Designing a minibinder for a red algal cytochrome b5 domain

The surface this binder covers is made of two helical stretches and their neighbouring loops, where hydrophobic side chains lie among polar and charged ones. It belongs to a cytochrome b5 heme-binding domain-containing protein from Rhodophyta, and the sequence may be just one domain of that protein.

Target: MKVSSARAGKVPLKPGFSQLDWLRKKSTKIPPRPRNILLEELREHSSVGNAWTAVRGKVYDISHYLDYHPGGGPYLMMAAGKDATALFDKYHSWVNIEFMLDRMVIGTLVGNHT

Starting design, a three-helix minibinder of 66 residues: SADALAAMILRFLRRNSDDPDELFAMKDSIFDQLEGDADEPDDKREIAEARRQVDAALRAYKRRQQ

Computed backbone of the complex, before any changes:
């Protein structure tokens, strides 16, 4: 299937991969007990199938959301293994990510405190 | 259900802002994305009903701020 595009943005709708489909899927997930996560540990989770990101101090497991992300999995992987707060800084971008991933929080990003 | 979807979104919105204008903007961002991806007619109706419920709740919240 051709998936390459010169344009960044929303990927065409795939059957069964709407945002509402994701909300139904995530409601069956049991979040792990939250813990403190150091930046170096976050960096170890930067591959497809084992990807984390941090947004506004919370660390999310994004591995299961990649196929549902409206901008496409490759664009979401740009956030993998790092603090992506600046990437999602606009309220439209961070709002949807934090809402869709609210059951995928695995901890709080710590380290580099002043 | 539309009731469950609306409750989920309202809970999230209330945790993230107390400013009514910000709440409306955040609600639009979430519902615009949900609506843009929905293909099934029943899903479209569920999202539209949930949007109406959240809009009503935010309007009531805004009135109390005055």
């Amino acid at each position: 299937m051709k998936v390459s595009s010169a344009r960044a943005g929303k990927v065409p709708l795939k059957p069964g991969f709407s945002q509402l489909d994701w909300l139904r899927k995530k409601s069956t997930k049991i979040p792990p007990r939250p813990r403190n996560i150091l930046l170096e540990e976050l960096r170890e989770h930067s591959s497809v199938g084992n990807a984390w990101t941090a947004v506004r101090g919370k660390v999310y497991d994004i591995s299961h959301y990649l196929d549902y992300h409206p901008g496409g999995g490759p664009y979401l992987m740009m956030a993998a293994g790092k603090d992506a707060t600046a990437l999602f800084d606009k309220y439209h971008s961070w709002v949807n990510i934090e809402f869709m991933l609210d059951r995928m929080v695995i901890g709080t990003l710590v380290g580099n405190h002043t | 259900s539309a009731d469950a979807l609306a409750a989920m979104i309202l809970r999230f919105l209330r945790r993230n802002s107390d400013d009514p204008d910000e709440l409306f903007a955040m609600k639009d961002s979430i519902f615009d994305q949900l609506e843009g991806d929905a293909d099934e007619p029943d899903d479209k109706r569920e999202i539209a009903e949930a949007r109406r419920q959240v809009d009503a709740a935010l309007r009531a919240y805004k009135r109390r701020q005055q």

All structures and binding outcomes here are computed predictions, not measurements. Each candidate makes replacements in the binder and is compared with the best design so far.

Candidate 1. Does Ile30Gln/Leu34Arg strengthen or weaken the complex? Prediction: it weakens it greatly. In the starting design these helix 2 residues lie against the target, Ile30 on Val95 and Phe99, and Leu34 on Gln19 and Met100. The variant finds no reliable pose, probably because polar side chains suit this largely hydrophobic patch poorly.

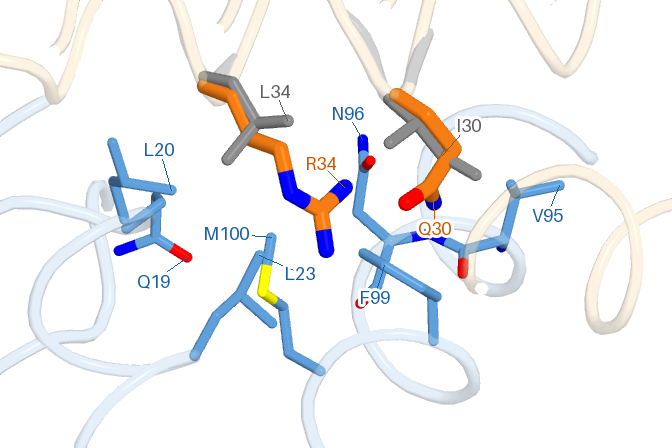
Ile30Gln/Leu34Arg laid onto the earlier pose near Gln19, Val95, Phe99 and Met100, with old side chains gray, new ones orange and target residues blue. Throughout, dashed lines are the polar contacts of just the one model drawn; a bond that most other predictions lack is treated as absent in the text.

Candidate 2. Does Leu5Tyr/Met8Val/Phe12Ser/Asp39Val lose or gain affinity? Prediction: it loses a great deal. On helix 1, Leu5 had covered the target's Leu20, Met8 its Leu23 and Phe99, and Phe12 its Glu98 and Phe99, while the loop residue Asp39 only grazed its Leu13. The model can no longer place the binder with confidence. Reshaping so much of the hydrophobic face is the likely cause, though no single replacement can be blamed.

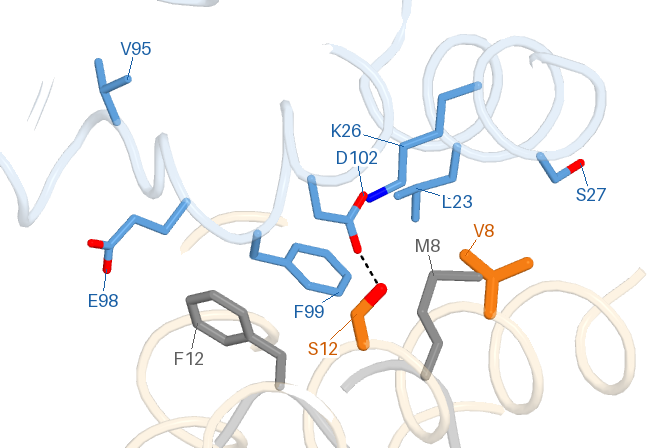
Phe12Ser and Met8Val beside the target's Leu23, Glu98 and Phe99.

Candidate 3. What does Ser1Gly/Gln33Ser do to affinity? Prediction: it raises it, and this becomes the best design so far. Position 1 makes no lasting contact either way. On helix 2, Gln33 had hydrogen bonded to the target's Gln19 and leaned on Gln19, Pro70 and Asn96. Ser33 gives up that packing but bonds to Gln19 through both side chain and backbone. A small polar residue may fit better here, even though the binder's Ile30 loses a backbone bond to Asn96 and its Leu34 leaves Met100.

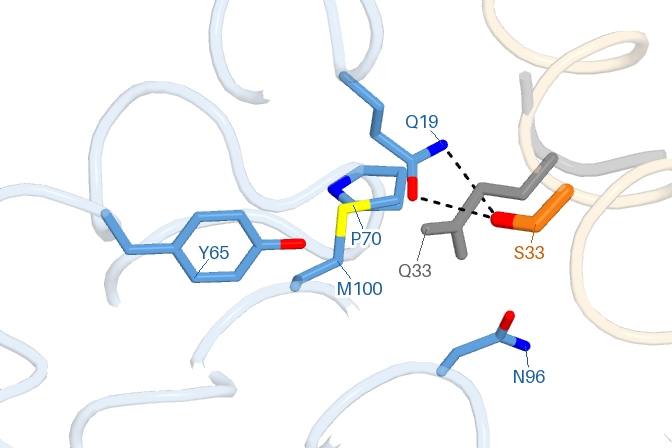
Gln33Ser with the target's Gln19, Pro70 and Asn96.

Candidate 4. Does Asp18Lys strengthen or weaken the complex? Prediction: it does neither, and it is not kept. This loop position has no steady contact with the target as either residue, which may be why reversing its charge matters so little.

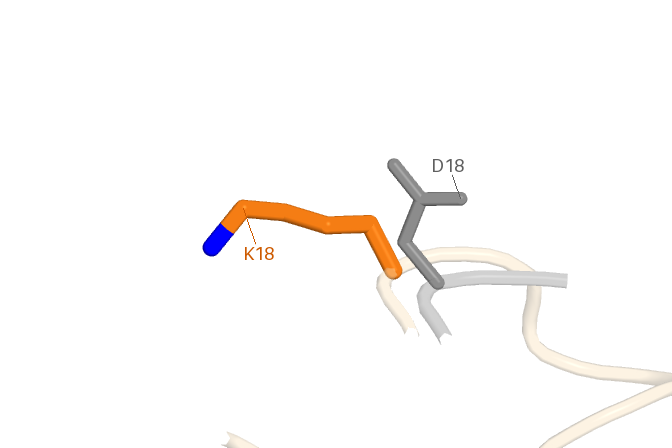
Asp18Lys, with no target residue close enough to be drawn.

Candidate 5. Does the Leu5Val variant lose or gain affinity? Prediction: it gains, and it is carried forward. Leu5 on helix 1 rested on the target's Leu20, whereas the shorter valine only brushes Leu20 and Leu23. The binder's Ile30 regains its backbone bond to the target's Asn96, so the binder may settle differently, but the local contacts do not explain the gain.

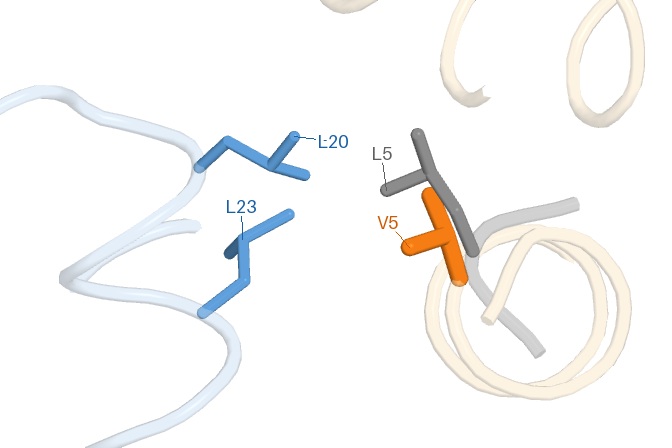
Leu5Val next to the target's Leu20 and Leu23.

Candidate 6. What does Val5Leu/Lys27Ala/Asp39Leu/Ile47Val do to affinity? Prediction: it raises it, and all four replacements are kept. Leu5 returns to the target's Leu20, which Val47 on helix 3 also covers, as isoleucine did. Position 27 on helix 2 stays out of contact, and Leu39 in the loop now just reaches the target's Ser18. Elsewhere, the binder's Arg15 gains a salt bridge to Asp102 and its Asp37 a hydrogen bond to Gln19. These may outweigh the loss of Ile30's backbone bond and the approach of the binder's Asp43 to the like-charged Asp21. Credit belongs to the set as a whole.

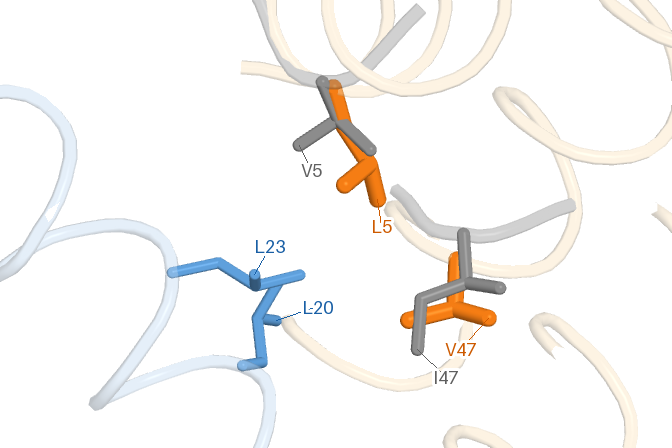
Val5Leu and Ile47Val around the target's Leu20 and Leu23.

Candidate 7. Does Leu34Asn strengthen or weaken the complex? Prediction: it weakens it severely. Leu34 on helix 2 had been sitting against the target's Gln19 and Leu23, and with asparagine no dependable pose emerges. The two side chains are similar in size, so this lone replacement suggests that the site needs hydrophobic character.

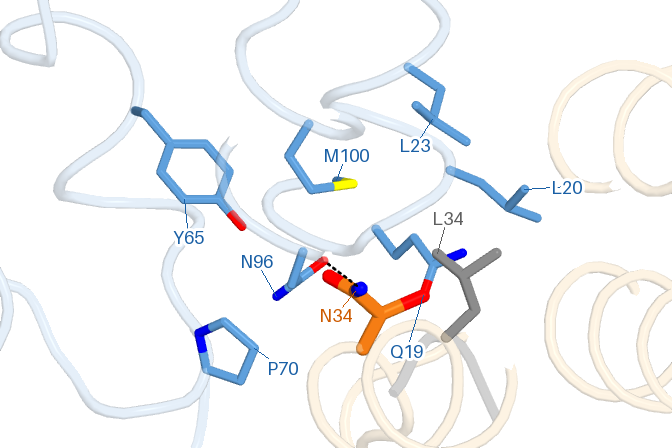
Leu34Asn among the target's Gln19, Leu20, Leu23 and Met100.

Candidate 8. Does Ser29Glu/Asp37Gly lose or gain affinity? Prediction: it loses heavily. In the best design so far, the loop residue Asp37 nestles against the target's Arg7, Leu13, Ser18 and Gln19, with a salt bridge to Arg7 and hydrogen bonds to the backbone and side chain of Gln19. Glycine keeps none of this. On helix 2, Glu29 touches the target's Val95 and retains a backbone bond to Asn96, but lacks serine's side-chain bond. The binder's Ser33 also loses its backbone bond to Gln19. Removing the aspartate looks costly, although the two replacements cannot be separated.

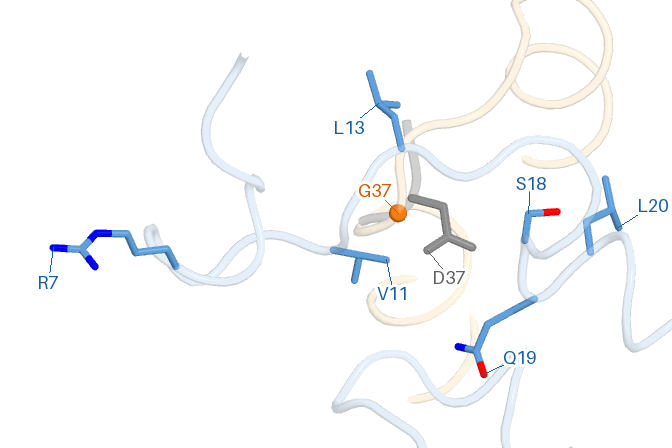
Asp37Gly facing the target's Arg7, Leu13, Ser18 and Gln19.

Candidate 9. What does Leu5Arg/Phe12Leu/Arg15Ala/Leu39His do to affinity? Prediction: it reduces it sharply, leaving no trustworthy pose. On helix 1, a charge replaces the leucine that covered the target's Leu20, the ring over Glu98 and Phe99 is gone, and alanine cannot form a salt bridge to Asp102. Any of these could contribute. Leu39 in the loop had only light contact with the target's Ser18 to lose.

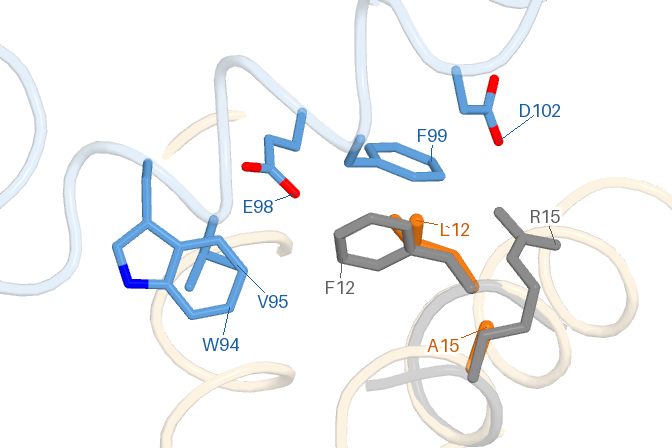
Phe12Leu and Arg15Ala laid onto the earlier pose, near the target's Glu98, Phe99 and Asp102.

Candidate 10. Does Phe12Tyr/Asn16Trp strengthen or weaken the complex? Prediction: it weakens it. On helix 1, Tyr12 stays on the target's Phe99 but leaves Glu98, and Trp16 trades asparagine's hydrogen bond to the target's Arg56 for no stable contact. The binder's Met26 and Ile30 also come off Val95, and its Ser29 loses a bond to Asn96. The added bulk may push helix 2 out of position.

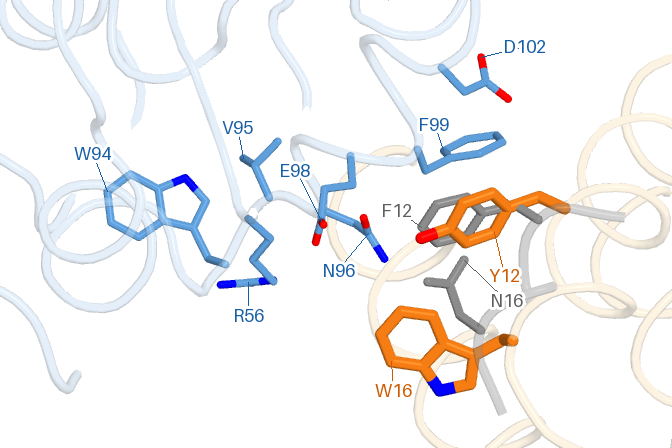
Phe12Tyr/Asn16Trp with the target's Arg56, Val95, Glu98 and Phe99.

Candidate 11. Does Ser29Met/Leu39Ser lose or gain affinity? Prediction: it loses. Met29 on helix 2 lies against the target's His92 and Val95 but, like glutamate earlier, keeps only the backbone bond to Asn96. In the loop, Ser39 drops the faint contact with the target's Ser18, and Asp37 loses a hydrogen bond to Gln19. The new packing, and the end of the close approach between the binder's Asp43 and the target's Asp21, apparently do not repay those bonds.

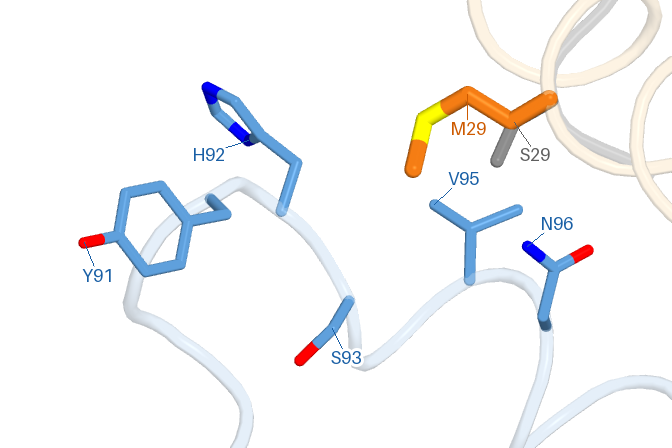
Ser29Met beside the target's His92, Val95 and Asn96.

Candidate 12. What does Leu34Ile/Asp37Leu do to affinity? Prediction: it reduces it greatly. Ile34 on helix 2 still meets the target's Leu23 but no longer Gln19. In the loop, Leu37 abandons the aspartate's network around the target's Arg7 and Gln19 and merely skims Lys10. The binder's Ala38 picks up Leu13, but helix 1 loses its contacts with Leu20, Leu23 and Asp102. As with glycine, the likely lesson is that position 37 needs a side chain able to pair with polar partners.

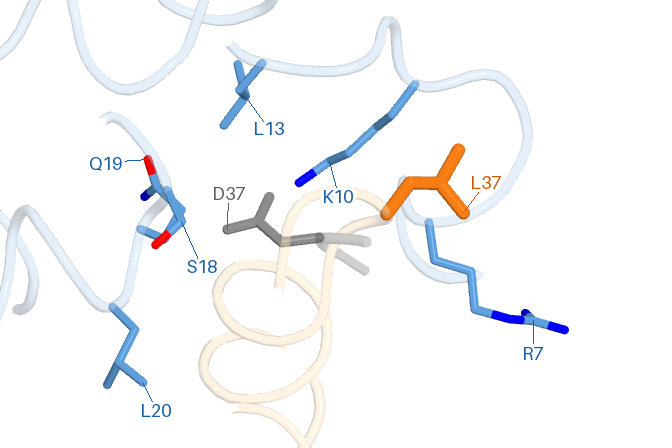
Asp37Leu near the target's Arg7, Lys10, Ser18 and Gln19.

Candidate 13. Does Phe24Leu/Ser33Gln/Val47Ile/Asp55Ser strengthen or weaken the complex? Prediction: it weakens it. Positions 24 on helix 2 and 55 on helix 3 remain out of contact, and Ile47 covers the target's Leu20 as valine did. Gln33 packs against the target's Gln19, Pro70 and Asn96 and hydrogen bonds to Gln19 and Asn96. The binder's Met26 gains Trp94, and its Ile30 a backbone bond to Asn96. Yet serine's backbone bond to Gln19 disappears, as does a bond from Asp37 to Gln19. Those bonds may matter more than the extra contacts, though the other replacements could play a part.

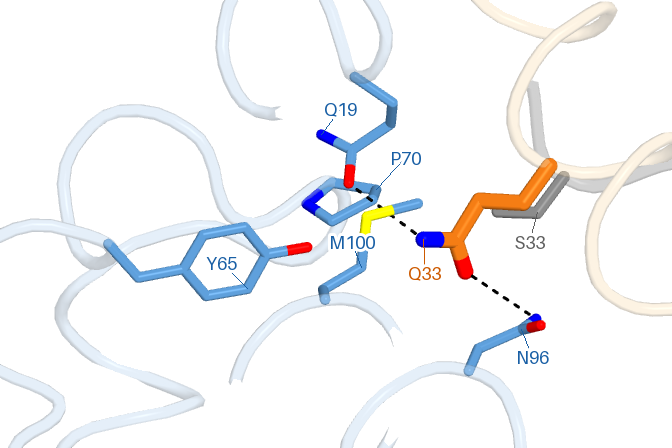
Ser33Gln with the target's Gln19, Pro70 and Asn96.

Candidate 14. Does the Ile9Glu variant lose or gain affinity? Prediction: it loses. Ile9 on helix 1 sat against the target's Phe99, which glutamate hardly reaches, and the binder's Leu5 slips off Leu20. A charged side chain is probably a poor cover for this aromatic ring.

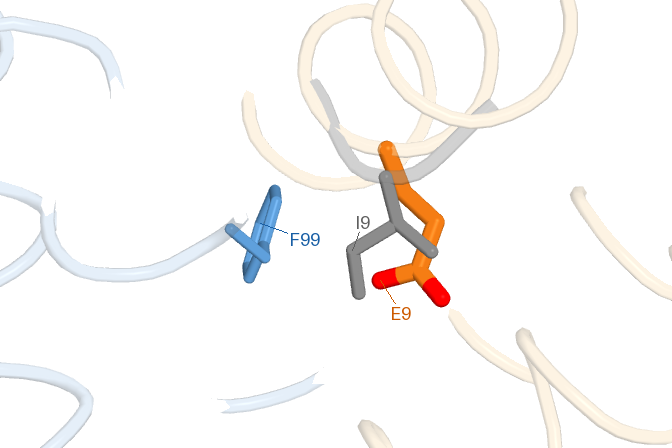
Ile9Glu next to the target's Phe99.

Candidate 15. What does Ser33Lys do to affinity? Prediction: it reduces it by a wide margin. Lysine extends from helix 2 to the target's Pro70 and Asn96 but forfeits serine's bonds to Gln19. The binder's Asp37 loses packing and a hydrogen bond to Gln19 too, and its Arg15 parts from Asp102. Together with the glutamine results, this suggests that long side chains here disturb the fit around Gln19.

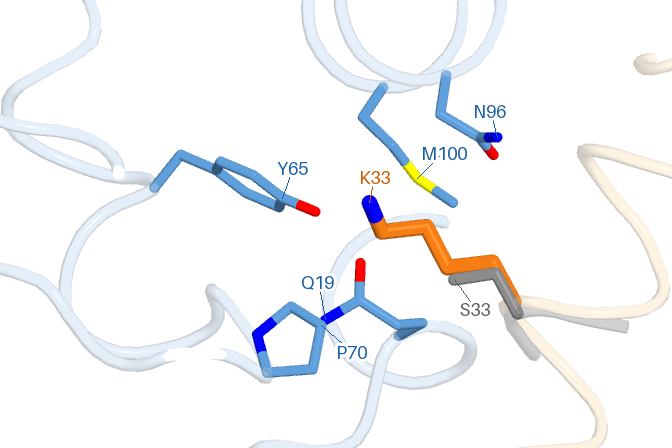
Ser33Lys among the target's Gln19, Pro70 and Asn96.

Candidate 16. Does Asp3Asn/Asn16Gln/Leu23Met/Asp32Asn strengthen or weaken the complex? Prediction: it does neither, and it is not kept. Position 3 on helix 1 and positions 23 and 32 on helix 2 make no persistent contact before or after. Gln16 on helix 1 exchanges the hydrogen bond to the target's Arg56 for packing on Trp94, which seems a roughly even trade.

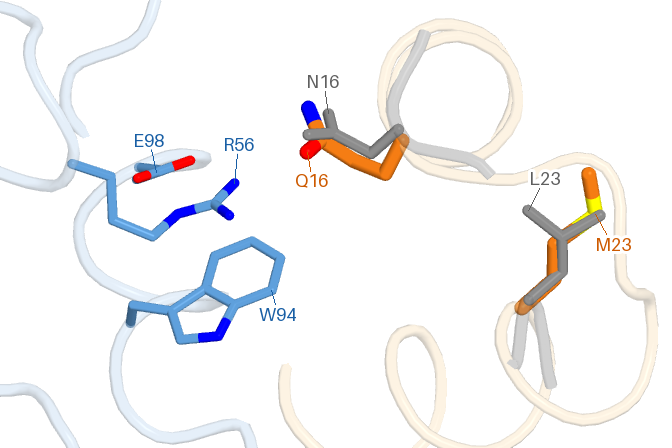
Asn16Gln and Leu23Met, with the target's Arg56, Trp94 and Glu98.

The best design overall is candidate 6, which carries Ser1Gly/Lys27Ala/Gln33Ser/Asp39Leu/Ile47Val relative to the start. It is predicted to bind far better than the starting design, with a confidently modelled interface.

Final design: GADALAAMILRFLRRNSDDPDELFAMADSIFDSLEGDALEPDDKREVAEARRQVDAALRAYKRRQQ

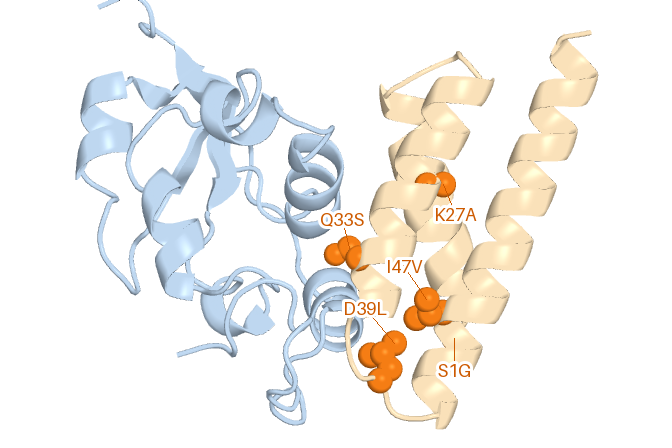
The whole final complex, with the target pale blue, the binder pale orange and side chains that differ from the start as orange spheres.

So what does this target want? The predictions favor hydrophobic cover for its Leu20, Leu23, Val95 and Phe99, supplied by the binder's Met8, Ile9, Phe12, Met26, Ile30 and Leu34, with leucine or valine at position 5 and valine at 47. Single replacements support Leu34 and Ile9 most directly.

Around that cover, the predictions favor short polar side chains: Ser33 and Asp37 for the target's Gln19, Asp37 also for its Arg7, and Ser29 for its Asn96. At the edges, the binder's Arg15 pairs with the target's Asp102, and Asp43 and Glu46 pair with its Arg24, although the latter two were never varied. The predictions argue against putting polar or charged residues on the hydrophobic face, lengthening positions 29 or 33, adding bulk at 12 and 16 together, and giving up the aspartate at 37.